# A helical minibinder on a phage gp6-like connector protein

The binder covers a patch of strands and an adjoining loop on a phage gp6-like head-tail connector protein from Jannaschia. Two of its helices lie across this surface.

Target sequence: MAMKLQRSEGIADEALPVAQLAAQMRLAETYDIVPGQSERLRLRLRAAISSIEARLGKVLIAREVVVAGLTGVGQEIPLPIAPVAEVLGAELTMRSGPRALGPVTLRSDPHRPVALLSEAVGEGLPLTMTLRAGYGTWNAVPDALQQAVLLMAETLDAGDMAVGVQIDALLAPFRGLRLGGMG

Starting binder sequence: SREYRRERARIEDEALDIWIKIMNAAHDAGGLSPEQAERAWELAYDKGAGRDIDQLAILNAENQ

This is the structural model for those sequences.
Amino acid sequence: MAMKLQRSEGIADEALPVAQLAAQMRLAETYDIVPGQSERLRLRLRAAISSIEARLGKVLIAREVVVAGLTGVGQEIPLPIAPVAEVLGAELTMRSGPRALGPVTLRSDPHRPVALLSEAVGEGLPLTMTLRAGYGTWNAVPDALQQAVLLMAETLDAGDMAVGVQIDALLAPFRGLRLGGMG
Amino acid sequence: SREYRRERARIEDEALDIWIKIMNAAHDAGGLSPEQAERAWELAYDKGAGRDIDQLAILNAENQ
Repeated sequence: MAMKLQRSEGIADEALPVAQLAAQMRLAETYDIVPGQSERLRLRLRAAISSIEARLGKVLIAREVVVAGLTGVGQEIPLPIAPVAEVLGAELTMRSGPRALGPVTLRSDPHRPVALLSEAVGEGLPLTMTLRAGYGTWNAVPDALQQAVLLMAETLDAGDMAVGVQIDALLAPFRGLRLGGMG
Repeated sequence: SREYRRERARIEDEALDIWIKIMNAAHDAGGLSPEQAERAWELAYDKGAGRDIDQLAILNAENQ
């Protein structure tokens, strides 16, 4: 019925906005000389990105993800994350063995993308899809989401409730309708 | 009936959650064959309510 996010590709080190976080935290421009500093900043960014993606049902930095679900009636499969740039493949699990499906058409939408299967398949079969999802590189991520990531990454260990309110305000325009999106 | 479809959806959602966990654990360990993936789905569906982590470990060991 509803597809779920199964797994996402790791974000490459060079794709993370480490210098931007360092500037946000007011670190010296030579922060990267300090042993382990760049790795610590990357860990903060990964945690913040993961948290915000989970809250919104979005993928920020473009990468491959796998979604899983059960087939239903018809050929339209609502996708559980957005935005999606491409459906790279789809596979059914059947008693006769796995079956790779033919080309899948993507109906793009900023919040509720839909995959259209090229043929009707039986109801109740496990289906996985590999997707190219996300806004693009970091610079393509909407400004408000960039700021939310940076604020969260800066304050991860602080537990500051006022910052939490700021983050929620930045995320609000990107939350989908929970009634429709949760399915 | 509506009651049946609601209960079926709940069971299927639970089985899907289990299956995703099995498939991700197997991926981290080098993957499952297609036959093992089918058996994982059957196990997840039959276990509908009430997880048995030992059953998941048994399935993963058979992959050896």

Helix 1 runs over the target's Lys4, Gln6, Arg7 and Ala68 to Leu70, while helix 2 faces the loop carrying Met94 and Arg95. Both helices reach the target's Pro126. All structures and effects described here are model predictions that have not been checked by experiment. Each variant is compared with its parent, the best design up to that point.

## Helix 2 and the Arg95 loop

The substitution E38Y ranks better than the starting design. The binder's Glu38 lies against the target's Met94 and Arg95; tyrosine keeps these neighbours and extends to Thr93, which the binder's Trp19 now also touches. A broad ring probably covers this stretch more fully than a flexible acid can. This variant becomes the parent.

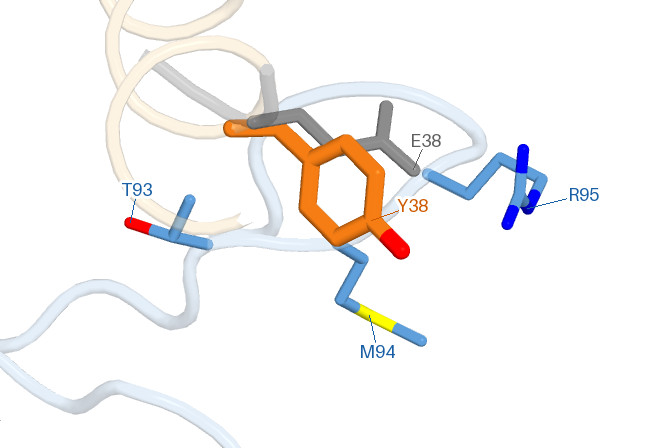
E38Y beside the target's Thr93, Met94 and Arg95, with the old side chain in gray, the new one in orange and target residues in blue. The close-ups each come from a single predicted structure, whose polar contacts are dashed; only those that persist from model to model count as bonds in the text.

With Y38R, the design is expected to be a weaker binder. Arginine reaches the same target residues as tyrosine, but the binder's Trp19 loses Thr93. Reach alone seems insufficient, and a positive charge beside the target's Arg95 may add a penalty. Tyr38 stays.

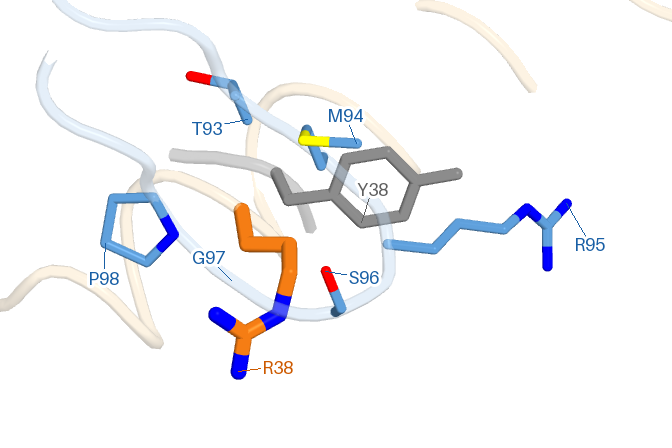
Y38R against the target segment from Thr93 to Pro98.

The pair E12H+Y38E ranks far worse. His12 rests on the target's Leu70 as Glu12 does, while the restored Glu38 touches Thr93 and Arg95 but not Met94. The binder's Trp19 gives up Thr93 and picks up Ala68. Losing the ring plausibly contributes, although the share due to His12 is unknown. Neither substitution is kept.

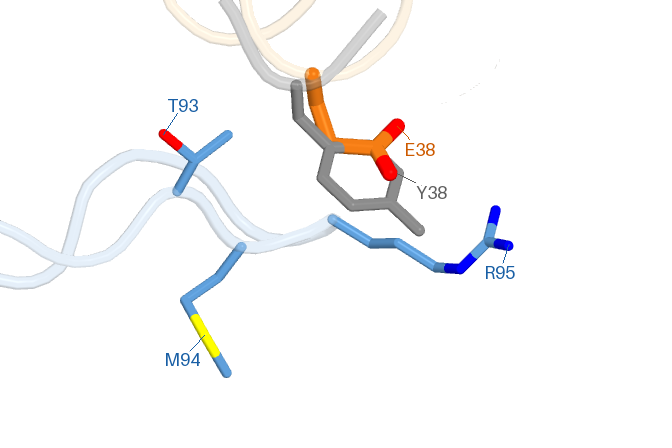
Y38E near the target's Thr93, Met94 and Arg95.

## Around Gln6, Arg7 and Pro98

M23F+P34I also ranks far below the parent. In the parent, the binder's Met23 only grazes the target's Gln6, and its Pro34 sits against Pro98. The variant cannot be placed reliably on the target. A bulky phenylalanine might crowd the interface, or removing proline might disturb the start of helix 2, but these possibilities cannot be separated.

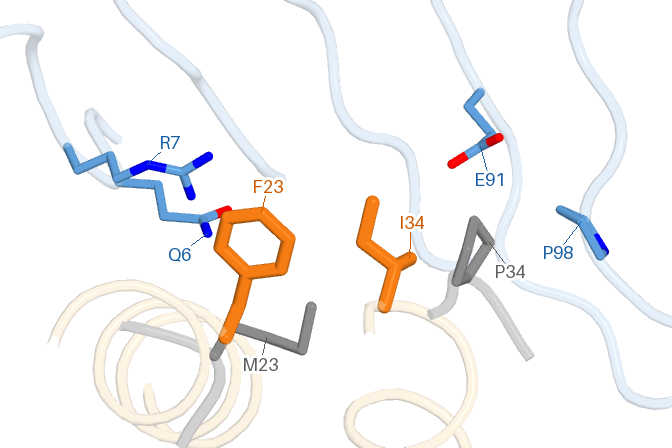
M23F+P34I laid onto the parent's pose, with the target's Gln6, Arg7, Glu91 and Pro98.

H27Y leaves the ranking essentially unchanged. Histidine and tyrosine both lie against the target's Arg7, suggesting that either flat ring can serve here. The parent retains His27.

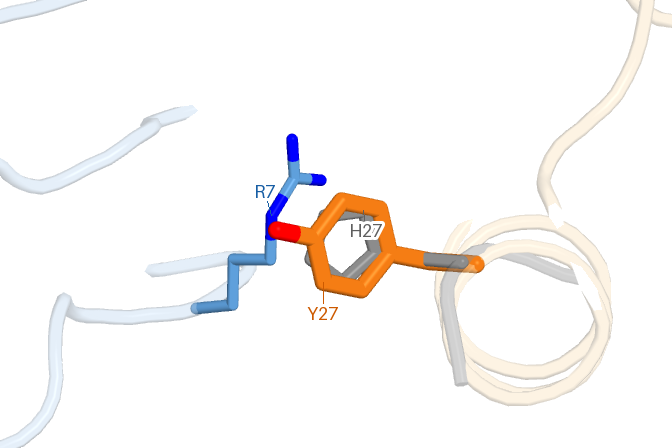
H27Y next to the target's Arg7.

The combination I20M+A37V is expected to be a stronger binder. Met20 occupies the same site as isoleucine, among the target's Lys4, Gln6 and Ala68, where its unbranched chain may settle more easily. On helix 2, valine turns alanine's marginal contact with the target's Thr93 into proper packing. Either substitution could account for the gain, and both pass into the new parent.

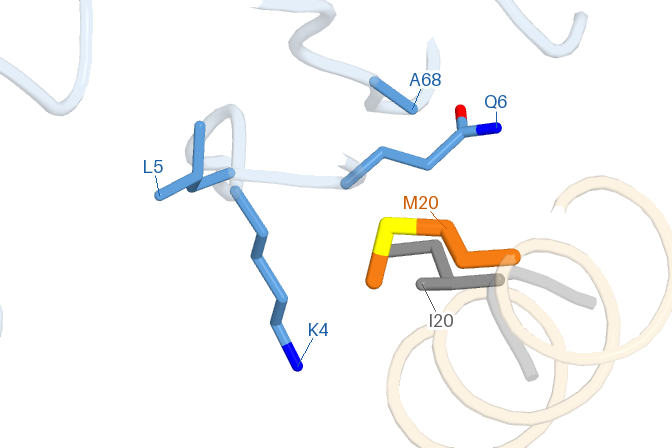
I20M among the target's Lys4, Leu5, Gln6 and Ala68.

## Helix 1 over Lys4, Ala68 and Gly69

L16N ranks far worse, and Leu16 is retained. The parent's leucine lies over the target's Lys4, Ala68 and Gly69, whereas the asparagine variant has no dependable binding arrangement. Alanine, glycine and the hydrocarbon stem of lysine offer a largely nonpolar floor, probably a poor setting for a short polar amide.

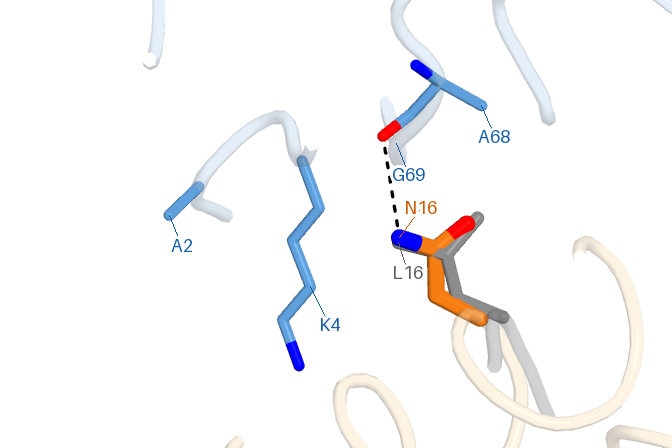
L16N with the target's Ala2, Lys4, Ala68 and Gly69.

For M20Q+H27A, the prediction is a much weaker binder. The parent's Met20 covers the target's Lys4, Gln6 and Ala68, and its His27 both leans on Arg7 and hydrogen-bonds to it. With one position made polar and the other stripped of its ring, the binder's placement becomes uncertain. Either loss could be responsible, and the pair is discarded.

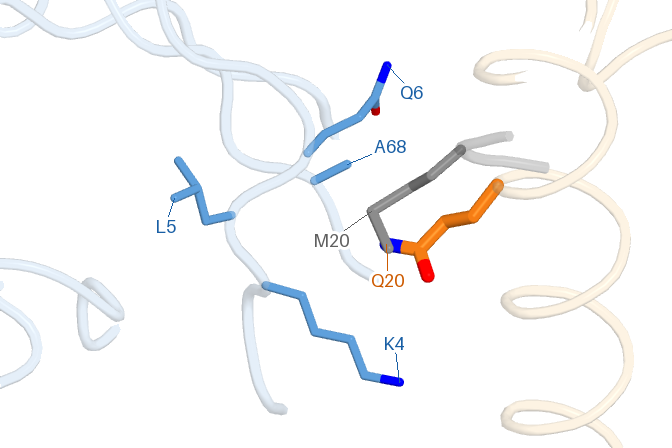
M20Q with the target's Lys4, Leu5, Gln6 and Ala68.

L16R ranks far worse than the parent. Leucine's packing on the target's Lys4, Ala68 and Gly69 again gives way to a complex that cannot be modelled with confidence. Arginine would bring a long, charged side chain onto this nonpolar floor, close to the positive charge of Lys4.

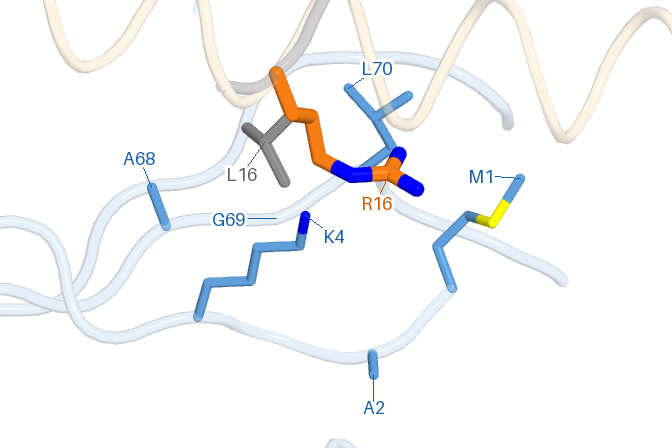
L16R laid onto the parent's pose, near the target's Lys4, Ala68, Gly69 and Leu70.

The variant L16I+Y38I is expected to bind much more weakly. Ile16 keeps the target's Gly69 but exchanges Lys4 and Ala68 for Leu70. Ile38 leaves Thr93, Met94 and Arg95 and touches Gly97 instead. Both replacements are hydrophobic, so shape appears to matter as well, though neither can be blamed individually. The parent is unchanged.

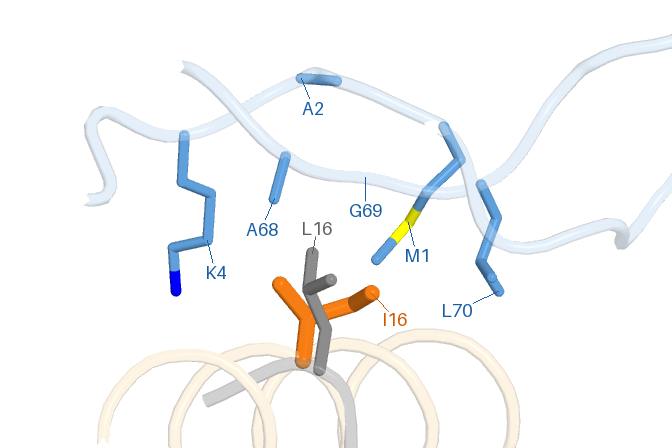
L16I with the target's Lys4, Ala68, Gly69 and Leu70.

## Helix 2 from Thr93 to Pro98

E42K ranks worse. The binder's Glu42 forms a salt bridge with the target's Arg95, whereas lysine finds no lasting partner. The charge reversal removes an attraction and may introduce repulsion, so the result is chemically unsurprising. Glu42 remains.

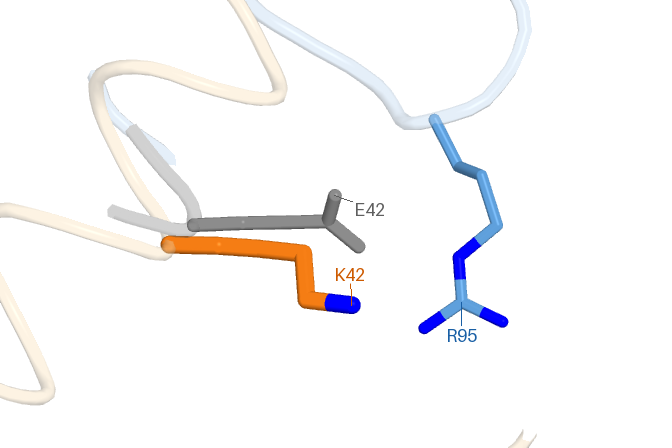
E42K and the target's Arg95.

P34W yields a design expected to be a far weaker binder. Tryptophan keeps proline's contact with the target's Pro98, adds Thr93 and Gly97, and hydrogen-bonds to the backbone of Met94. However, the binder's Val37 loses its packing on Thr93. The added contacts do not explain the decline; the large ring may displace helix 2, or proline may be needed to shape its first turn. Pro34 is kept.

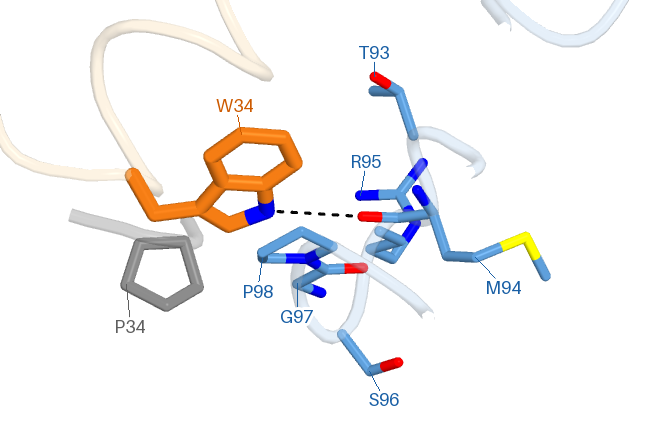
P34W along the target segment from Thr93 to Pro98.

With Y38D, the design ranks far worse. Tyrosine spans the target's Thr93, Met94 and Arg95, but the aspartate variant has no well-defined position on the target. Although its charge complements Arg95, aspartate is probably too short and polar to replace the ring, which stays in the parent.

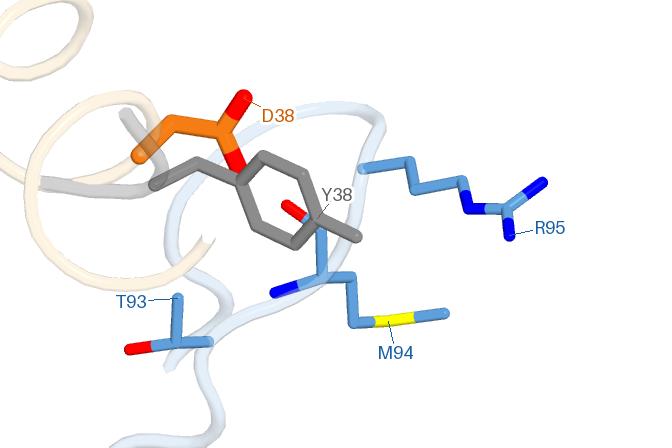
Y38D near the target's Thr93, Met94 and Arg95.

## The middle of helix 1

W19L is expected to be a much weaker binder and is not adopted. The parent's Trp19 bridges the target's Thr93, Pro126 and Thr128, and with leucine the predicted complex becomes unreliable. Leucine is also hydrophobic, but presumably lacks the breadth to span these strands.

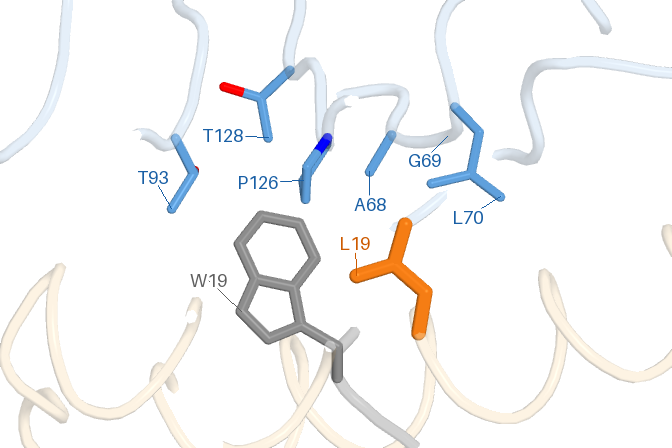
W19L with the target's Thr93, Pro126 and Thr128, and Ala68 to Leu70.

M23Q ranks better and is carried forward. Like methionine, glutamine merely brushes the target's Gln6, so the contacts do not account for the gain. A polar side chain may simply suit this lightly engaged position.

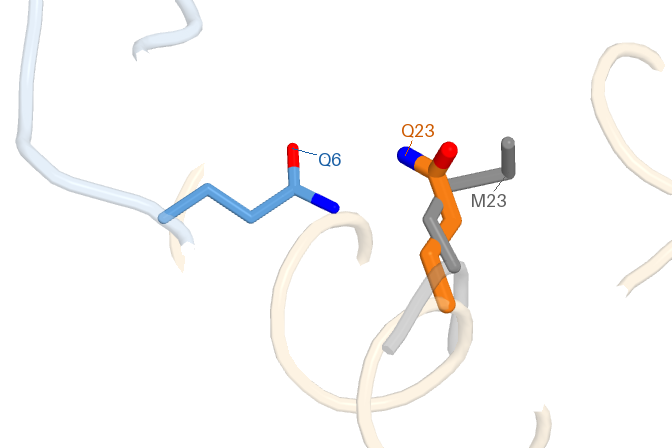
M23Q beside the target's Gln6.

## The interface as a whole

The best design carries I20M+M23Q+A37V+E38Y. It ranks far better than the starting design, and its interface is predicted with confidence.

Final binder sequence: SREYRRERARIEDEALDIWMKIQNAAHDAGGLSPEQVYRAWELAYDKGAGRDIDQLAILNAENQ

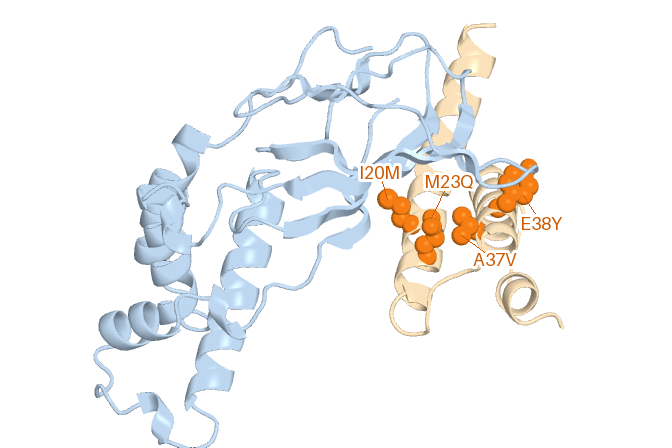
The final complex, with the target in pale blue, the binder in pale orange and side chains that differ from the start as orange spheres.

On helix 1, the predictions favor leucine at position 16 over the target's Lys4, Ala68 and Gly69, and tryptophan at 19 against Thr93 and Pro126. Methionine at 20 is favored together with valine at 37, glutamine suits 23, and either histidine or tyrosine serves at 27. Around these positions, the binder's Asp13 and Asp17 form salt bridges with Lys4, and its Asn24 hydrogen-bonds to Gln6 and Arg7, although none of these binder residues is varied here.

On helix 2, the favored residues are proline at 34 against the target's Pro98, glutamate at 42 opposite Arg95, and tyrosine at 38, which covers Thr93 to Arg95 and hydrogen-bonds to Arg95 in the final model. The binder's Trp41, also untested, packs on Leu70 and Pro126. The predictions argue against polar or charged residues at 16, a smaller side chain at 19, a bulky ring at 34, loss of the ring at 38, and positive charge facing the target's Arg95.